Scientist: The target is a nuclear transport factor 2 family protein from the Terrabacteria group: MTDLPAPIQTFIDATNRGDTEAFVAVFTDDAHLEDWGRVFHGQAGARSWNASDNIGKRSHFVVDGVEREGDEWVVTVAVTGDGFTGTSPIRFAVDHDRISRMVIAP

The starting design is a 73-residue minibinder: SERERARRALAEEIAALIGALYEALENGSGETVEELEERLRELEELAERLREEHGEKIAAPVDQIREKLDALQ

In silico complex, binder last:
Amino acid sequence: MTDLPAPIQTFIDATNRGDTEAFVAVFTDDAHLEDWGRVFHGQAGARSWNASDNIGKRSHFVVDGVEREGDEWVVTVAVTGDGFTGTSPIRFAVDHDRISRMVIAP
Amino acid sequence: SERERARRALAEEIAALIGALYEALENGSGETVEELEERLRELEELAERLREEHGEKIAAPVDQIREKLDALQ
Repeated sequence: MTDLPAPIQTFIDATNRGDTEAFVAVFTDDAHLEDWGRVFHGQAGARSWNASDNIGKRSHFVVDGVEREGDEWVVTVAVTGDGFTGTSPIRFAVDHDRISRMVIAP
Repeated sequence: SERERARRALAEEIAALIGALYEALENGSGETVEELEERLRELEELAERLREEHGEKIAAPVDQIREKLDALQ
């Protein structure tokens, strides 16, 4: 059984409760976010993506699985909302207590 | 399975168009508005196929790209 690092759990929980500031705070200053080919950088990028694609689209996540792959975690989420509906693996890297990399691939 | 491979191939094509269009609209590419419009129409058609054939809706990135392109006109 794989425990999720705290920033990844907060990523999920902040999204589900609509807490933008908690969401943005989980990312490093130089984080890489990528979503179906679009790239967003740092906390400013996280805030932008969150508004256009995540909390701003009323996304809700249900975690269907967690897998460790090397130094990264792959979290499979069932997503509903106005921006995306479907099941998606989200790949995370964590630097200390913050997310340094988030990749959503098709 | 064959359906899973078909879904992935379609989604990868969609992601490639999303990435290219997003980059072009953020940073410029030398493409005309007409060329970008044609690529966006292709993206919209593929996204509709993903919804129809596989039940997945990818709306936010497509809508964002449409909004950015419309703002140039």

How does it sit?

Colleague: Binder residues Ala11, Ile14, Ala15 and Ile18 of helix 1, Leu50 of helix 2 and Ile58 of the following loop surround target Trp36. The binder's Ile18, Tyr22, Pro61 and Gln64 meet target Arg38. Backbone hydrogen bonds join binder Lys57 to target Thr85, and binder Ala59 and Ala60 to target Gly83. These structures and all effects on binding are computed, not measured.

Scientist: In helix 3, Ala60 also rests against target Asp53, Lys57 and Gly83. What does A60K do?

Colleague: It is predicted to bind far worse. No reliable pose emerges, though a long lysine probably cannot fit where the backbones approach so closely.

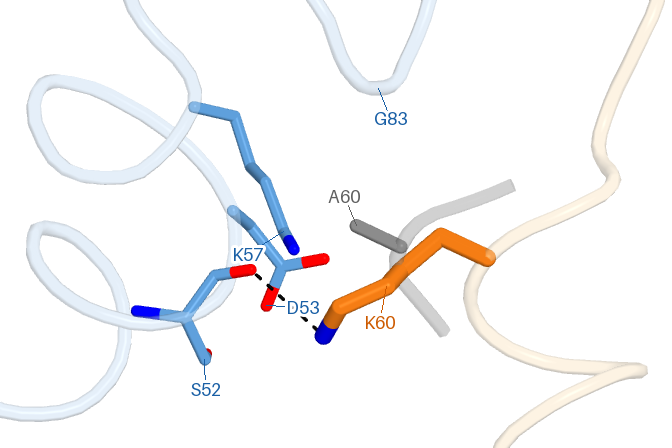
A60K near target Ser52, Asp53, Lys57 and Gly83, with the old side chain gray, the new orange and target residues blue. In every panel, a dashed line is a polar contact in that particular model; the text counts only contacts that most of the models share.

Scientist: Arg7 in helix 1 only grazes target Trp36 and Pro106. What about R7I?

Colleague: It ranks far lower, so the starting design stays. The mutant cannot be placed with confidence, and arginine's slight contacts don't explain why.

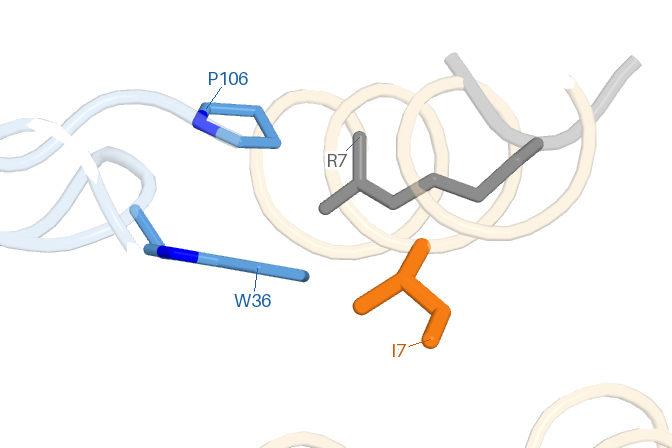
R7I laid onto the earlier design's pose, beside target Trp36 and Pro106.

Scientist: Further along that helix, Tyr22 lies against target Arg38. And Y22W?

Colleague: That mutant is predicted to bind better and becomes the current lead. Trp22 keeps target Arg38 and adds target Phe40, probably because the larger ring spans both. Binder Gln64 trades its hydrogen bond with Arg38 for contact with target Ser52.

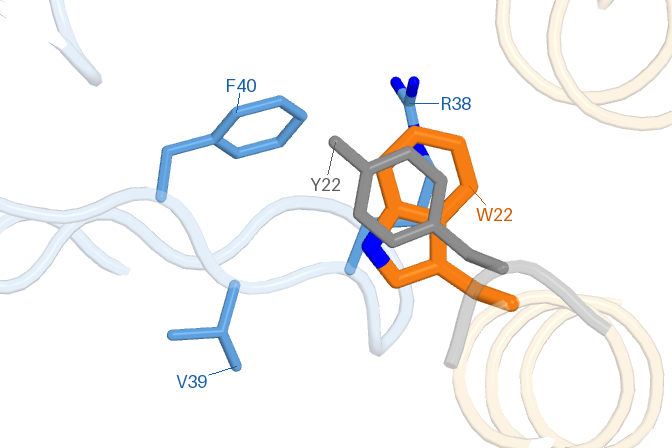
Y22W with target Arg38, Val39 and Phe40.

Scientist: Ile18 touches both Trp36 and Arg38 on the target. How does I18Y fare?

Colleague: It is computed to be strongly unfavorable. Tyr18 keeps only Arg38. Binder Ala15 loses target Trp36 and Pro106, and binder Trp22 loses Arg38, although binder Arg7 gains target Thr87, Ser88 and Pro106. The bulky ring seems to unseat helix 1.

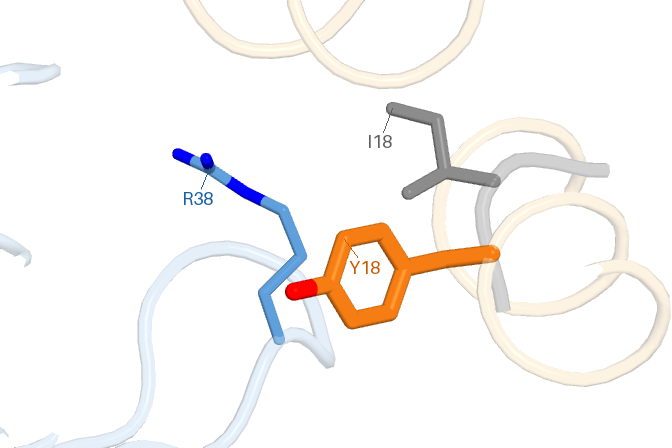
I18Y beside target Arg38, with the old binder laid onto the new pose.

Scientist: Binder Lys57 hydrogen-bonds to the target backbone at Gly81 and Thr85, while Ala60 sits against target Asp53 and Gly83. What of K57N/A60S?

Colleague: The pair is predicted to bind more weakly. Ser60 hydrogen-bonds to target Asp53 and the Ser52 backbone, but Asn57 merely brushes the target. The new polar contacts apparently don't replace the lost backbone bonds, though neither mutation can be blamed alone.

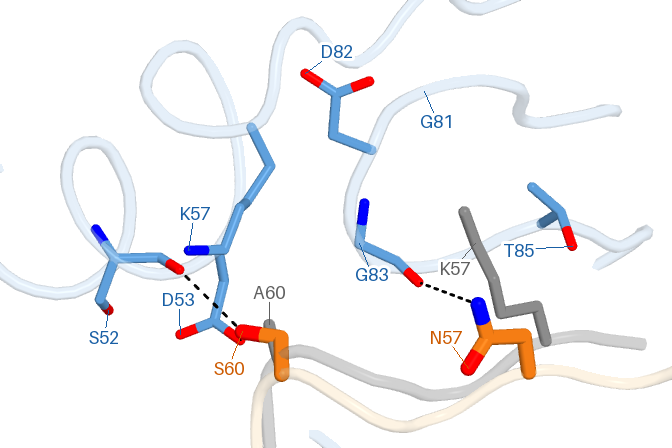
K57N/A60S with target Ser52, Asp53, Lys57, Gly81, Gly83 and Thr85.

Scientist: And A60L, putting a larger hydrophobic group beside target Asp53 and Gly83?

Colleague: It ranks far below the current lead. Leu60 touches target Asp53 and Lys57, but the backbone bonds to target Gly83 and Thr85 go, and binder Ile58 leaves target Phe84. As with lysine, size is the likely problem.

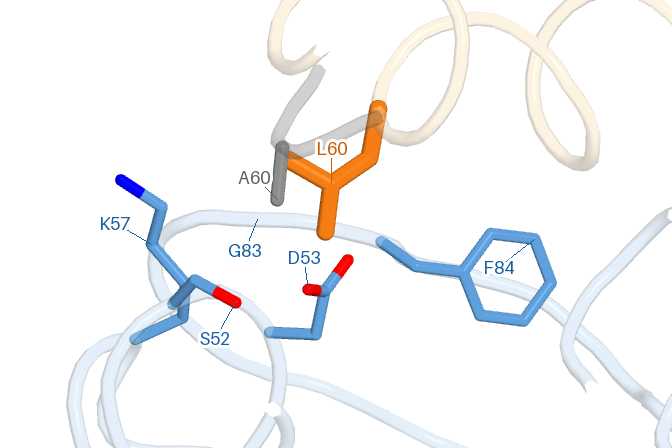
A60L with target Ser52, Asp53, Lys57, Gly83 and Phe84.

Scientist: Glu12 in helix 1 hardly reaches target Pro106, and Leu50 leans on target Trp36. What happens with E12R/L50A?

Colleague: Together they are predicted to be highly deleterious. Arg12 remains peripheral and Ala50 makes no lasting contact. Binder Trp22 gains a hydrogen bond to the backbone of target Val39, but the loop region loses contacts with target Gly83, Phe84 and Thr85. Shortening Leu50 may remove support for that loop, though its effect isn't isolated.

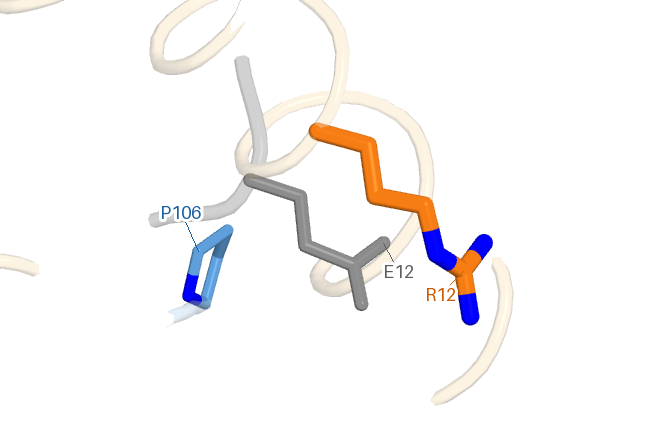
E12R beside target Pro106.

Scientist: L50Y/A59G changes that same neighbor of Trp36, plus Ala59, which touches and hydrogen-bonds to target Gly83. The result?

Colleague: It is predicted to bind worse. Tyr50 still meets Trp36, but Gly59 disengages and the bond to target Thr85 goes, despite new hydrogen bonds from binder Gln64 to target Arg38 and Asp53. Flexible glycine may loosen the start of helix 3, or tyrosine may crowd the loop.

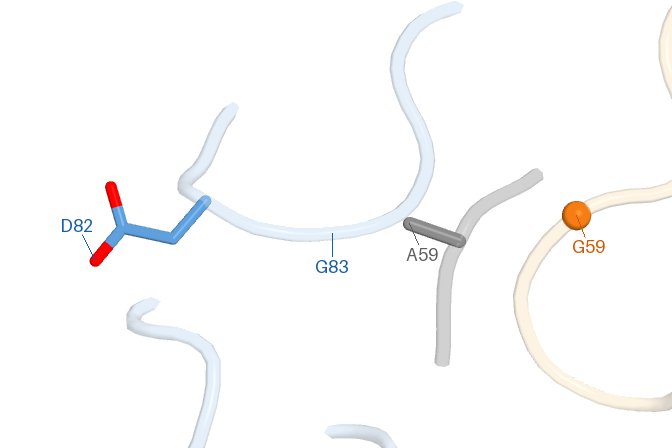
A59G with target Asp82 and Gly83.

Scientist: Ile58 contacts target Trp36 and Phe84, while Glu12 skims target Pro106. How about E12D/I58W?

Colleague: This mutant ranks much lower. Asp12 stays marginal, and Trp58 keeps Phe84 but loses Trp36. Backbone bonds from binder Lys57 and Ala59 disappear too, suggesting that tryptophan is too large here, although the pair doesn't prove it.

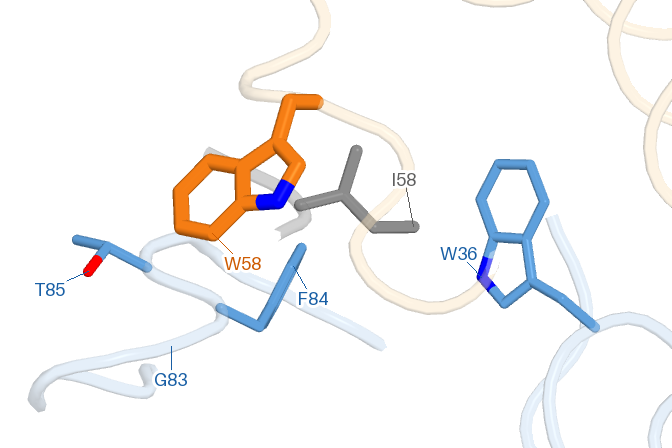
I58W with target Trp36, Gly83, Phe84 and Thr85.

Scientist: In helix 1, Ala15 nestles against target Trp36 and Pro106, and Gly19 just brushes target Trp36 and Gly37. What does A15L/G19L give?

Colleague: Much weaker predicted binding. Leu15 retains both partners and Leu19 reaches Gly37, but binder Ile18 loses target Arg38 and binder Trp22 loses target Phe40. The added bulk plausibly props the helix away.

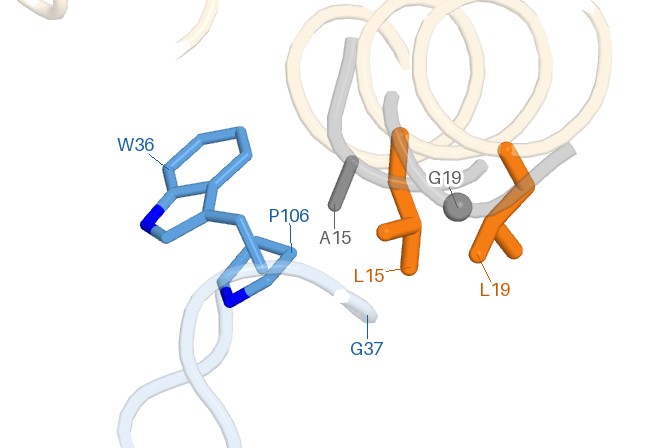
A15L/G19L with target Trp36, Gly37 and Pro106.

Scientist: Take L50K/K57R, replacing the leucine on target Trp36 and the lysine bonded to target Gly81 and Thr85. What follows?

Colleague: It is computed to be very unfavorable. The binder shifts, with Lys50 off the target and Arg57 against target Trp36 and Phe84, bonding to the backbone of target Ala105. Binder Ile14, Ile18 and Ile58 all lose contacts. A charge in the hydrophobic cluster could be responsible, as could arginine's new placement.

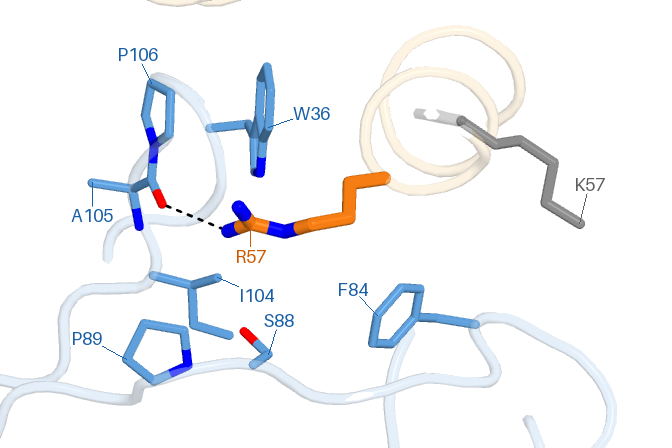
K57R with target Trp36, Phe84, Ala105 and Pro106, the old binder laid onto the new pose.

Scientist: Glu56 in the loop lies against target Gly86, and Ile18 bridges target Trp36 and Arg38. What about I18Y/E56T?

Colleague: It is predicted to bind far worse, and has no trustworthy pose. I18Y already ranks far lower alone, so threonine evidently doesn't rescue it.

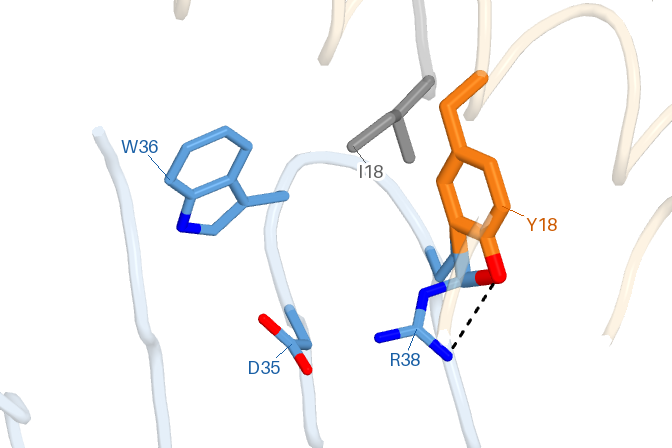
I18Y with target Asp35, Trp36 and Arg38.

Scientist: And E56N alone, at that contact with target Gly86?

Colleague: The mutation is predicted to be strongly deleterious. Asn56 holds no stable contact, and its neighbors lose contacts with target Gly83, Phe84 and Thr85. Perhaps the shorter side chain cannot reach far enough to steady the loop.

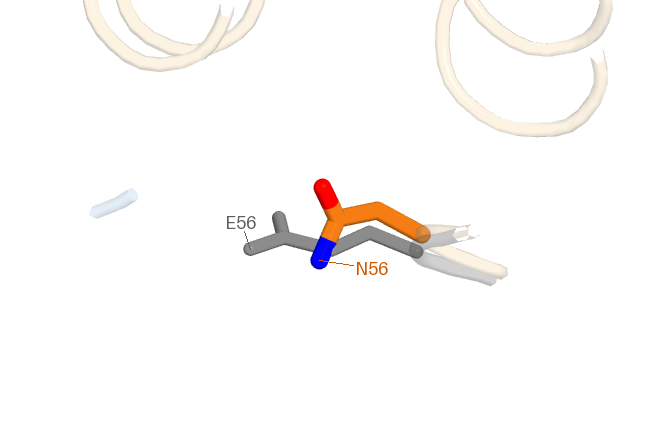
E56N, with the old binder laid onto the new pose and no target residue close enough to draw.

Scientist: Binder Lys57 still bonds to target Gly81 and Thr85. How does K57S compare?

Colleague: It ranks higher, and joins Y22W in the current lead. Ser57 gives up Gly81 but keeps the backbone bond to Thr85, which the mutants carrying asparagine or arginine lose. That bond seems to matter more than side-chain length, though the contacts don't explain the gain itself.

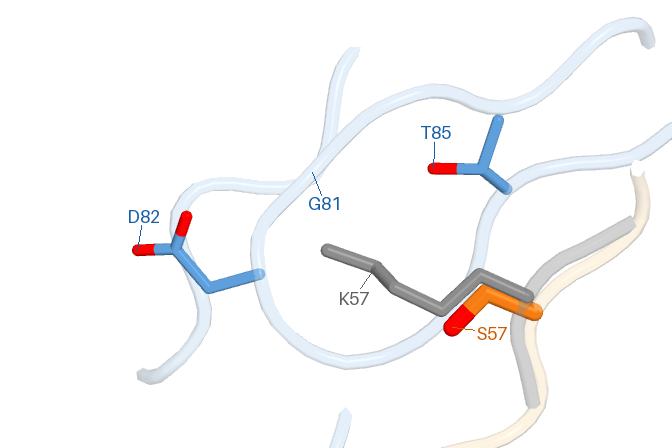
K57S with target Gly81, Asp82 and Thr85.

Scientist: Next door, Ile58 sits on target Trp36 and Phe84. What does I58M do?

Colleague: It is predicted to bind much more weakly. Met58 touches both, yet binder Ala59 and Ala60 lose their bonds to target Gly83, and binder Glu56 leaves target Gly86. Isoleucine's compact, branched shape may set the loop in a way that neither methionine nor tryptophan can.

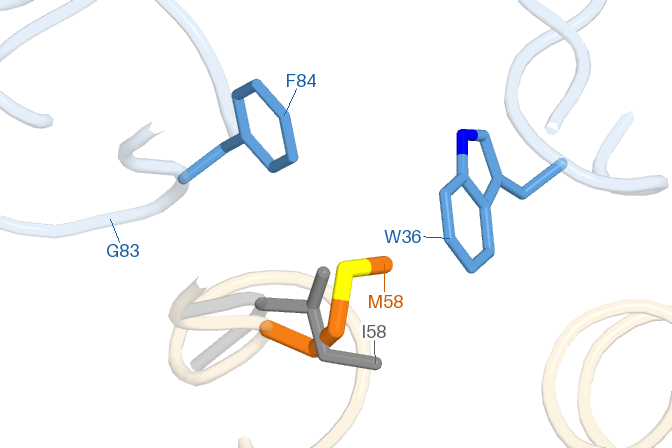
I58M with target Trp36, Gly83 and Phe84.

Scientist: Leu40 in helix 2 has no persistent target contact, and Glu56 touches target Gly86. What about L40F/E56W?

Colleague: The pair is predicted to bind more tightly and is carried forward. Binder Phe40 stays off the interface, while Trp56 spreads across target Trp36, Phe84, Gly86 and Thr87. That broad aromatic contact is a plausible reason, but the two mutations aren't separated.

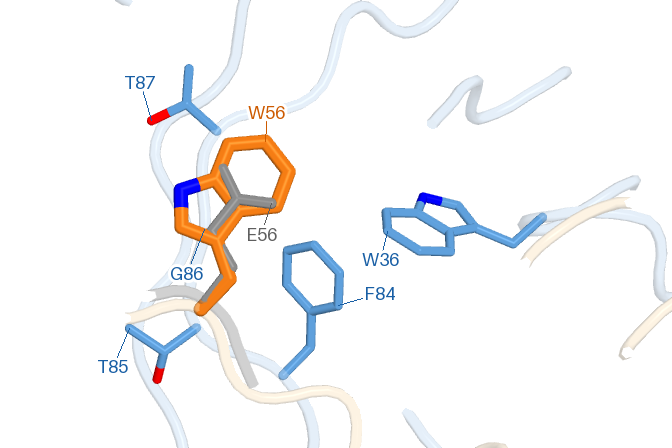
E56W with target Trp36, Phe84, Thr85, Gly86 and Thr87.

Scientist: Which design is best overall?

Colleague: Y22W/L40F/E56W/K57S ranks far higher than the start, with a confidently predicted interface: SERERARRALAEEIAALIGALWEALENGSGETVEELEERFRELEELAERLREEHGWSIAAPVDQIREKLDALQ

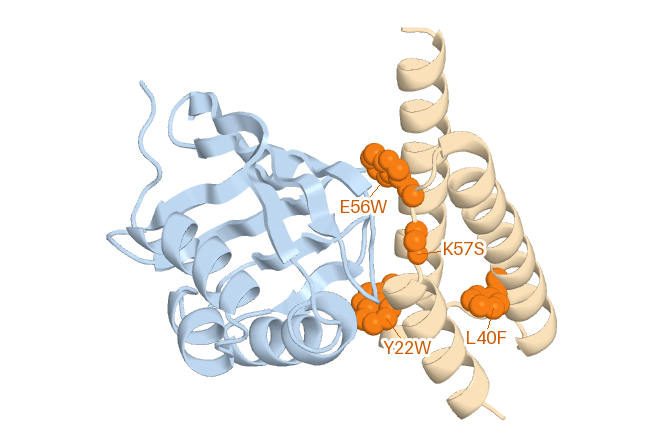
The final complex, with the target pale blue, the binder pale orange and side chains that differ from the start as orange spheres.

Scientist: So what does this target want from a binder?

Colleague: The predictions favor a close hydrophobic fit around target Trp36, with small alanines at binder positions 11 and 15 and aliphatic side chains at 14, 18, 50 and 58, particularly isoleucine at 18 and 58. Large aromatics suit the edges: binder Trp22 over target Arg38 and Phe40, and binder Trp56, seen only alongside L40F, over target Trp36 and Phe84.

They also favor backbone bonds from binder position 57 to target Thr85 and from 59 and 60 to target Gly83, with serine at 57 and alanines at the other two. They disfavor bulk at 60, tyrosine at 18, asparagine at 56, leucines at 15 and 19 together, and isoleucine in place of Arg7. Above all, avoid disturbing that backbone pairing, since mutants that lose it rank lower even when they gain contacts elsewhere.